# Changing a minibinder against a YrbI family phosphatase

The starting design is a 77-residue minibinder that lays its third strand alongside a strand of its target, a YrbI family 3-deoxy-D-manno-octulosonate 8-phosphate phosphatase from Veillonellaceae.

Target sequence: MMVPLTALRAVALDVDGVLTDGTLYYGARGEIMKAFSARDGMGISLARLGGLQPVIITGRTSTMVAKRAADLKIKYVFQGKENKWQTARDVCRTLQIDIQELAYMGDDWNDLQVLRNCGFSGAPADACQEVRQAVQWVSSYKGGQGAVREWIEYILRAQGKWQDVVSAYDTSVSEICQ

Starting design: GKLYTLDELYAIIDNNPRLSDDQKQALKIVFKKVYDKQGGKIARASISKDGIAVLFANGKEFYIDIEEAKEAYLANQ

The predicted pose of the binder on its target:
Amino acid sequence: MMVPLTALRAVALDVDGVLTDGTLYYGARGEIMKAFSARDGMGISLARLGGLQPVIITGRTSTMVAKRAADLKIKYVFQGKENKWQTARDVCRTLQIDIQELAYMGDDWNDLQVLRNCGFSGAPADACQEVRQAVQWVSSYKGGQGAVREWIEYILRAQGKWQDVVSAYDTSVSEICQ
Amino acid sequence: GKLYTLDELYAIIDNNPRLSDDQKQALKIVFKKVYDKQGGKIARASISKDGIAVLFANGKEFYIDIEEAKEAYLANQ
């Protein structure tokens, strides 16, 4: 069943291959670096201002993801979660929303069960073929290159919130520059 | 805004009293590689005990784990 985009309450995001381009920068014993898009960061801030709860769900554990999420004021961050579907249901329970009110962007096989069952599924342009064929919406941009920004703007515009959110951001930035 | 040079970032790293000498060297090496690859236009940087975040003018924002960068540096000595 397709839920109207105005019913969406949260946007959940994978990290590697969605917020990043999927490159893993390893040093001697672990990952040393991740590269994110500032455009996606802005999109996440706009989602928050528009009343869409941003959520991170990742199978990996990373201090860099924790720091990025803190910088973007992402309250709900679920790291080290192998079962994305169970985690998505746990997210919905925590937020007191239905799974049909959850938008989810993923890029690979382990996202498929969430993508098939959430309210609005998206993928970046370079997601694997099975994911691109399964989702309701495919970005024109690759992971880590603006796909999340495009997806959030699409949702906010469909909700009729775009102008109000842009105005609210301008006010917020003015206060921060003090 | 103001764009920063690599030498200005090095000075910020060197003057940070919470970083060890190995951490400082590791960060400079990783950052030099990223700086050269990105074309050298740093718009903003923050350094904390949890890591470093650097925004380039092209919109790429790199997050670096200081301890893992140090371990990679030490392994290459």

Backbone hydrogen bonds join binder Gly59, Glu61, Tyr63 and Asp65 to target Ala38, Phe36, Lys34 and Ile32, respectively. Binder Val34, Phe62 and Ile64 gather around target Met33, while the binder's third helix meets the target loop carrying Arg29.

All structures are computed, and every effect reflects a model's assessment of the interface, not a measurement. Each step changes the parent, meaning the best binder design so far.

## Step 1: Serine in place of Glu68, lysine in place of Ala75

Against the target, this variant is predicted to perform worse than the parent. Serine hydrogen-bonds to the backbone of target Glu31 but gives up glutamate's packing and salt bridge with target Arg29, although binder Glu71 forms a bridge instead. The lysine finds no lasting partner. Shortening residue 68 may be the cost, but the two changes are not separated.

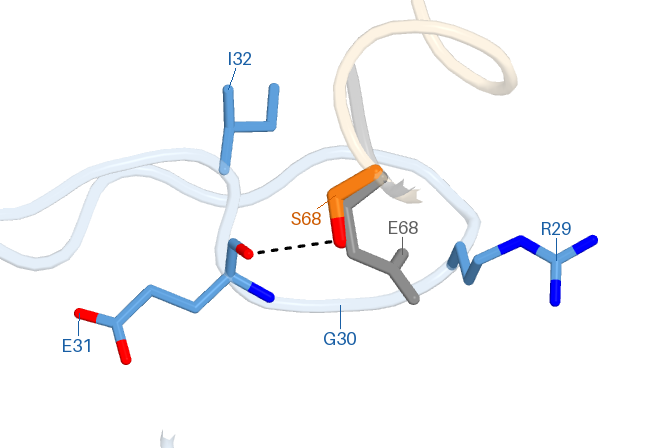
Serine (orange) in place of binder Glu68 (gray), with target Arg29, Glu31 and Ile32 (blue). Here and below, any dashes link polar atoms that lie close in one sampled model; the text counts only contacts that most of the models share.

## Step 2: Tyrosine in place of Glu61

Predicted binding goes up, and the change is kept. This strand position trades a salt bridge with target Arg68 for packing against target Phe36 and Gln178, preserving its backbone bond. Binder Tyr63 also gains a hydrogen bond to that arginine. An aromatic ring seems to use this surface better than a carboxylate does.

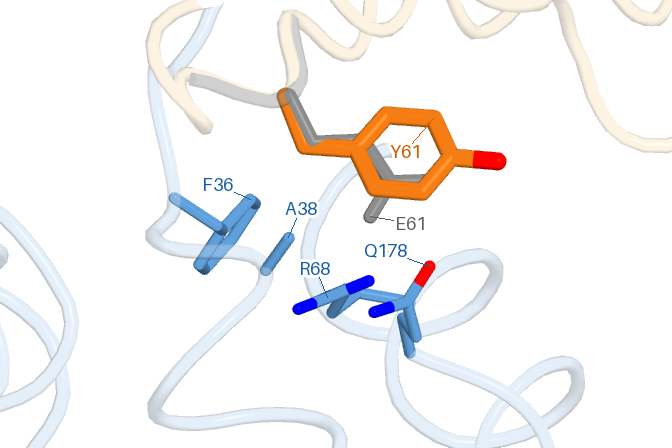
Tyrosine in place of Glu61, with target Phe36, Arg68 and Gln178.

## Step 3: Aspartate in place of Glu68

With this change, modelled binding weakens sharply. The parent's glutamate lies against target Arg29 and Ile32 and pairs with the arginine's charge. Aspartate is one methylene shorter, so reach may matter, but the variant cannot be placed reliably enough to read its contacts.

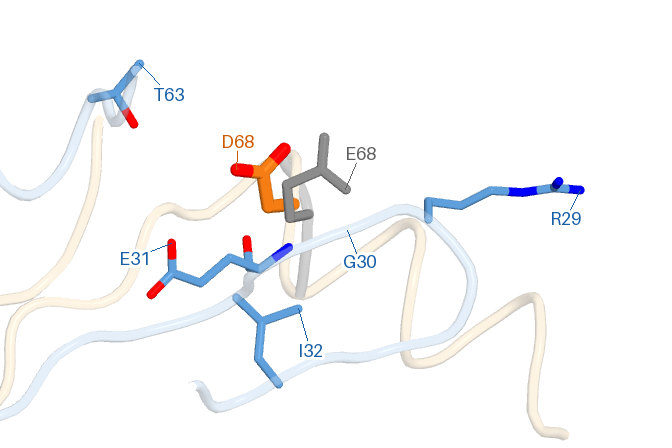
Aspartate in place of Glu68, with target Arg29, Ile32 and Thr63.

## Step 4: Isoleucine in place of Ala53

This variant is predicted to perform far worse than the parent. Alanine, in the second strand, only grazes target Lys67, and isoleucine adds little. Elsewhere, binder Tyr61 gains contact with target Ala38, but binder Phe62 and Asp65 lose their packing against target Met33 and Ile32. The added bulk may disturb the seating of the pairing strand.

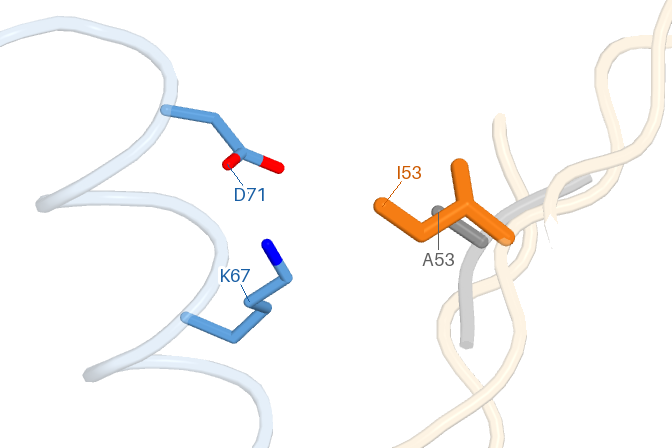
Isoleucine in place of Ala53, with target Lys67 and Asp71.

## Step 5: Glutamine in place of Glu68

Computed binding stays put, and the parent stands. Glutamine loses the salt bridge to target Arg29, but rests along target Gly30, Glu31 and Ile32 and hydrogen-bonds to the glycine's backbone. Taken with aspartate, this suggests that length matters more here than charge.

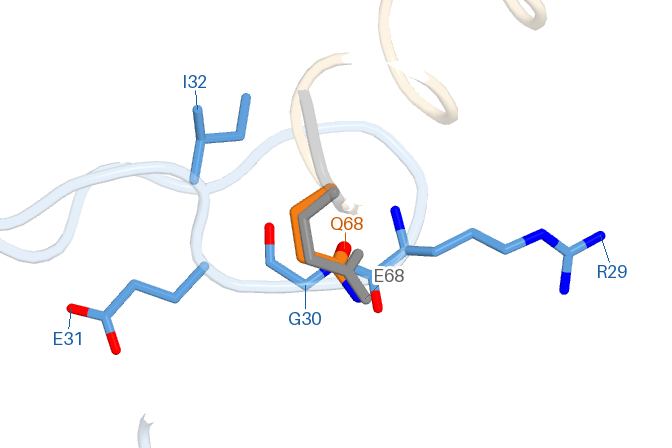
Glutamine in place of Glu68, with target Arg29 through Ile32.

## Step 6: Isoleucine in place of Lys60, threonine in place of Ala72

With this pair, predicted binding improves, and both changes carry forward. Isoleucine gives up lysine's salt bridge to target Asp21 and just brushes target Ala35 and Phe36. Threonine keeps alanine's contact with target Gly27 and adds a hydrogen bond to the backbone of target Ala28. A small hydroxyl side chain suits exposed loop backbone, though either change could supply the gain.

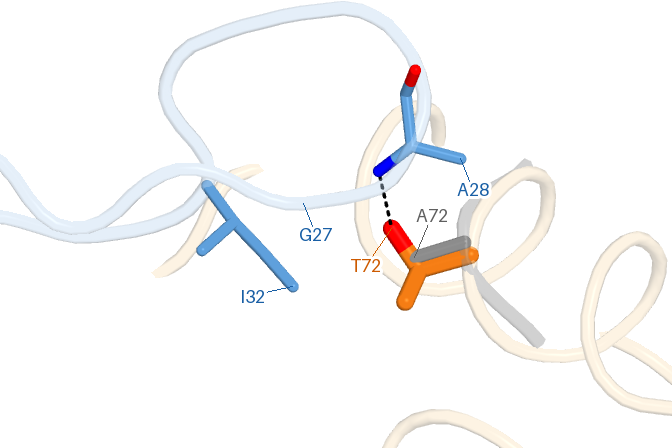
Threonine in place of Ala72, with target Gly27, Ala28 and Ile32.

## Step 7: Tyrosine in place of Phe62

The variant is predicted to perform on par with the parent and is not kept. Either ring covers target Met33 and Ala35. New contacts elsewhere, including a hydrogen bond from binder Lys37 to target Tyr25, bring no clear advantage.

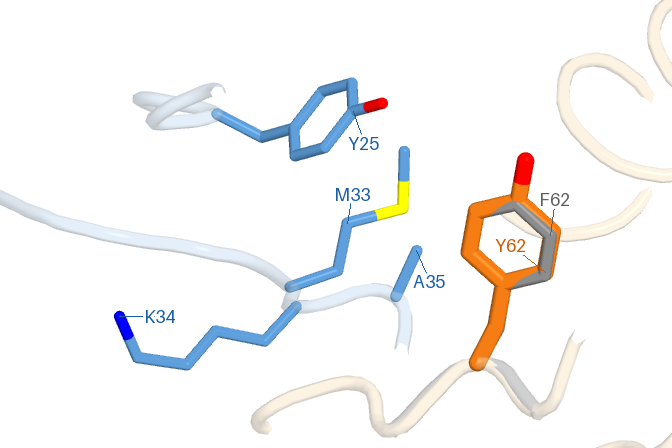
Tyrosine in place of Phe62, with target Tyr25, Met33 and Ala35.

## Step 8: Asparagine in place of Asp50

Expected binding stays level, so aspartate remains. This loop residue scarcely reaches target Thr63, and asparagine makes no persistent contact. Its charge appears to matter little to the interface.

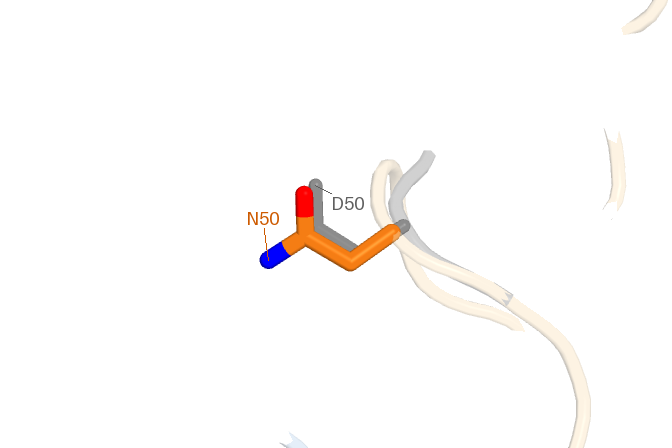
Asparagine in place of Asp50, with no target residue near enough to draw.

## Step 9: Valine in place of Ile42, serine in place of Glu68

With these changes, modelled binding weakens. Neither side chain at position 42 holds a target contact. Serine again exchanges the interactions with target Arg29 for a bond to the backbone of target Glu31. The repetition points toward serine, although it is never tested alone.

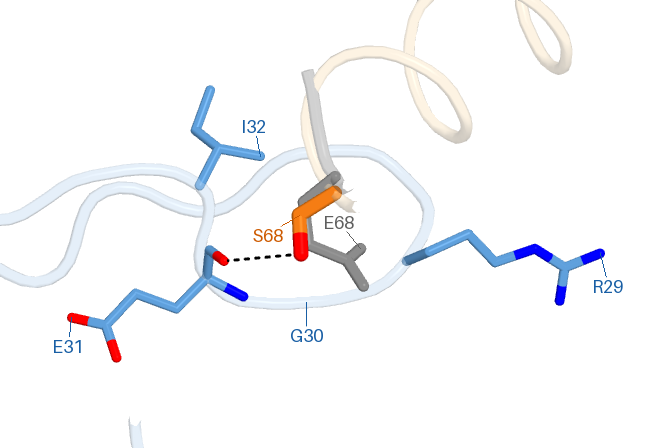
Serine in place of Glu68, with target Arg29, Glu31 and Ile32.

## Step 10: Threonine in place of Ile64, aspartate in place of Glu68

This variant is predicted to fare worse than the parent. Threonine still touches target Met33, and aspartate here retains the salt bridge to target Arg29, losing only the packing against it. Charge pairing may therefore be insufficient, though placing a polar threonine against methionine could also contribute.

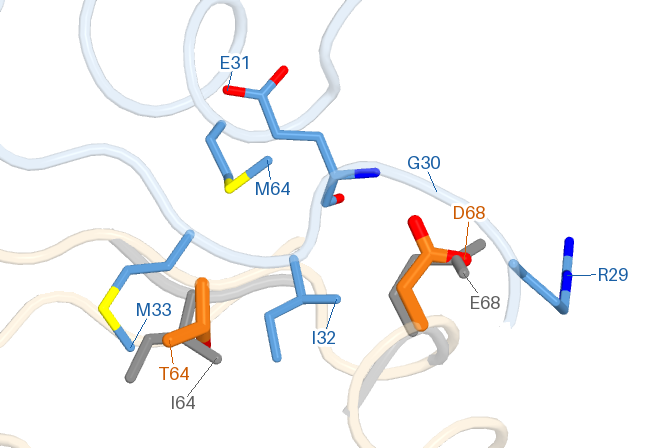
Threonine in place of Ile64 and aspartate in place of Glu68, with target Arg29, Ile32 and Met33.

## Step 11: Alanine in place of Glu71

Computed binding stays put, and glutamate is retained. Both residues rest against target Arg29, suggesting that this helix position needs neither a long side chain nor a charge.

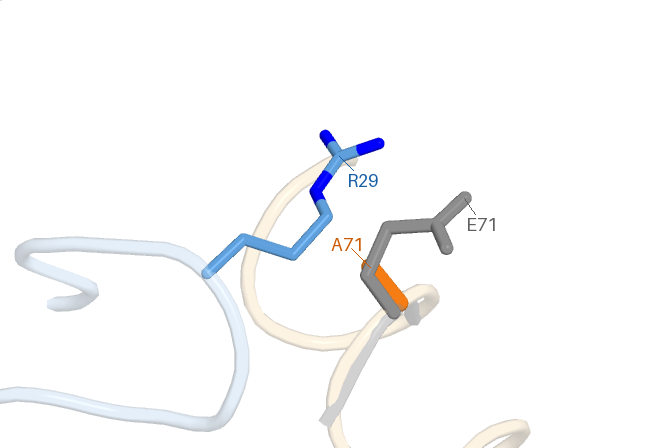
Alanine in place of Glu71, with target Arg29.

## Step 12: Lysine in place of Phe56

With lysine, predicted binding improves greatly, giving a new parent. Phenylalanine has no stable target contact, and lysine only skims target Ala38 and Gln178, too little to explain the gain. However, binder Ile52, on the same strand, now packs against target Thr63, Met64 and Lys67. The benefit may be indirect, through a better seating of the second strand.

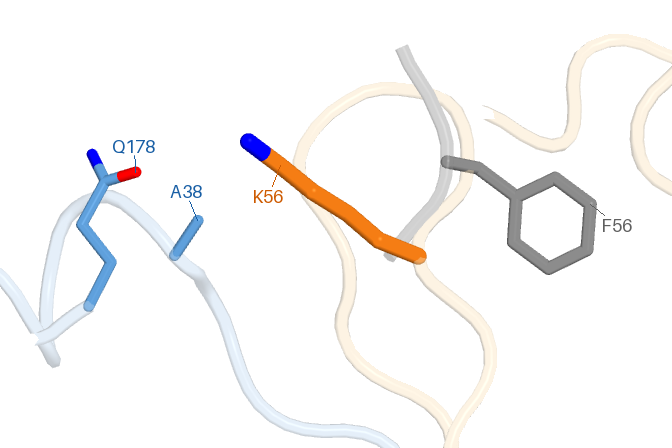
Lysine in place of Phe56, with target Ala38 and Gln178.

## Step 13: Proline in place of Val34, methionine in place of Phe62

Against the target, this variant is predicted to do worse than the parent. Proline loses valine's contact with target Met33, while methionine reaches that residue but no longer covers target Ala35. Binder Asp65 also loses its hydrogen bond to target Thr63, though bonds appear elsewhere. Thinner hydrophobic packing and proline's tendency to disrupt helices are both plausible causes.

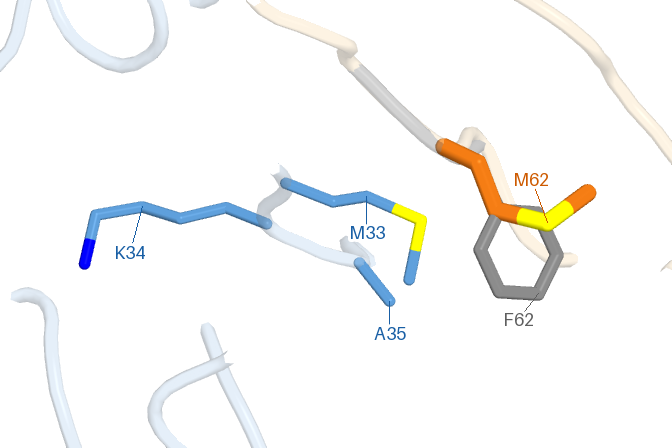
Methionine in place of Phe62, with target Met33, Lys34 and Ala35.

## Step 14: Glutamate in place of Ile52

Modelled binding stays about the same, and isoleucine remains. Glutamate preserves the packing against target Thr63, Met64 and Lys67 and adds a hydrogen bond to the threonine. This partly polar helix surface apparently accepts either chemistry.

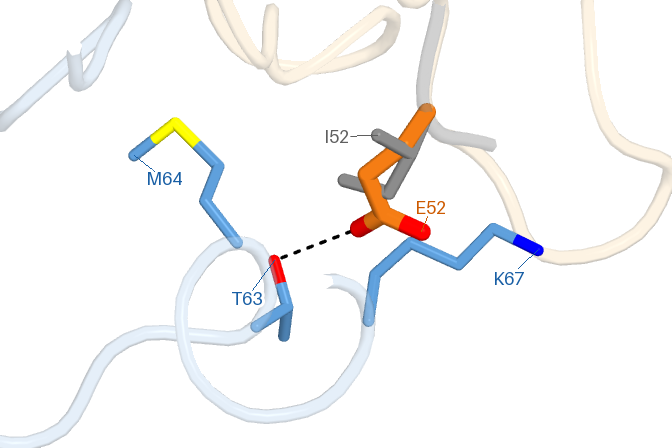
Glutamate in place of Ile52, with target Thr63, Met64 and Lys67.

## Step 15: Tryptophan in place of Val34

With tryptophan, predicted binding holds steady, and the parent stands. The larger side chain keeps contact with target Met33 and extends to target Tyr25. Binder Glu68 gains bonds to the target's loop backbone, while binder Tyr63 loses packing against target Asp71, so gains and losses may cancel.

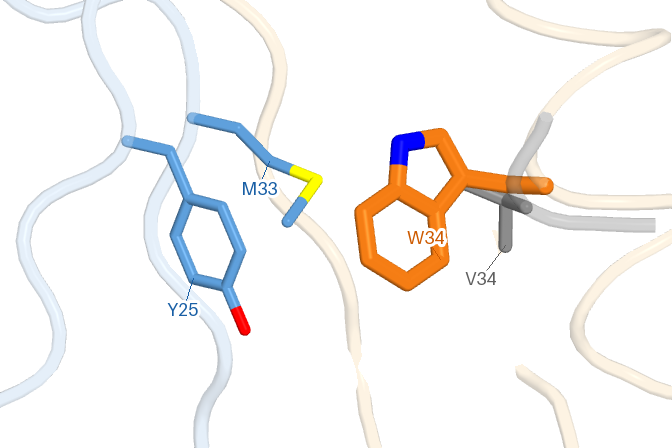
Tryptophan in place of Val34, with target Tyr25 and Met33.

## Step 16: Methionine in place of Ile64

This variant is predicted to match the parent and is not adopted. Both side chains lie against target Met33, and either seems to supply enough hydrophobic surface. A new bond from binder Glu68 to the backbone of target Gly30 makes no evident difference.

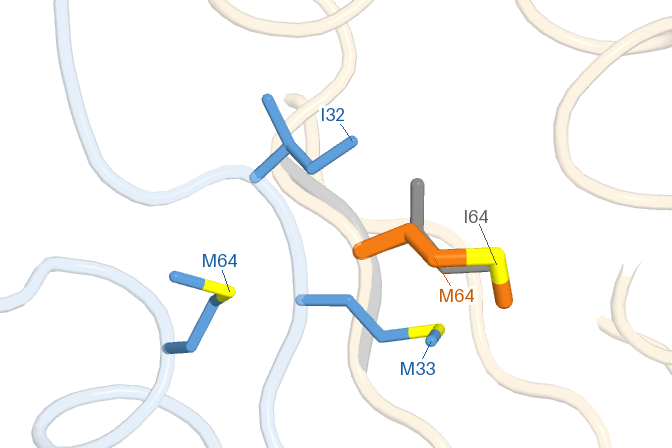
Methionine in place of binder Ile64, with target Ile32, Met33 and Met64.

## The resulting design

The best design, from step 12, carries lysine in place of Phe56, isoleucine in place of Lys60, tyrosine in place of Glu61 and threonine in place of Ala72. Its interface is modelled with confidence, and it is predicted to bind far better than the start.

Final design: GKLYTLDELYAIIDNNPRLSDDQKQALKIVFKKVYDKQGGKIARASISKDGIAVLKANGIYFYIDIEEAKETYLANQ

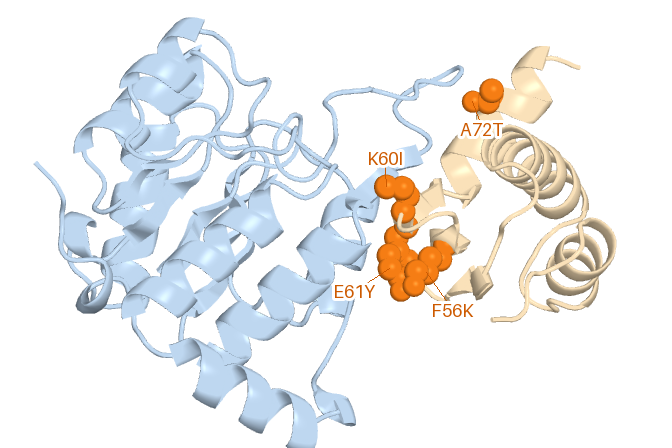
The final complex, with the target pale blue, the binder pale orange and the changed side chains as orange spheres.

## What the target asks of a binder

The predictions favor a binder strand paired with the target backbone from Ile32 to Ala38. On that strand, they favor tyrosine at 61, an aromatic ring at 62 and a hydrophobic residue at 64, the last two joining binder residue 34, valine or tryptophan, around target Met33. Binder Tyr63 and Asp65 contact both the target's strand and its helix, but are never varied.

Facing the target's Arg29 loop, the predictions favor the length of glutamate or glutamine at binder position 68, and threonine at 72, tested only alongside isoleucine at 60. In the second strand, they prefer lysine to phenylalanine at 56 and accept isoleucine or glutamate at 52. They argue against short side chains at 68, isoleucine's bulk at 53, and proline at 34 combined with methionine at 62.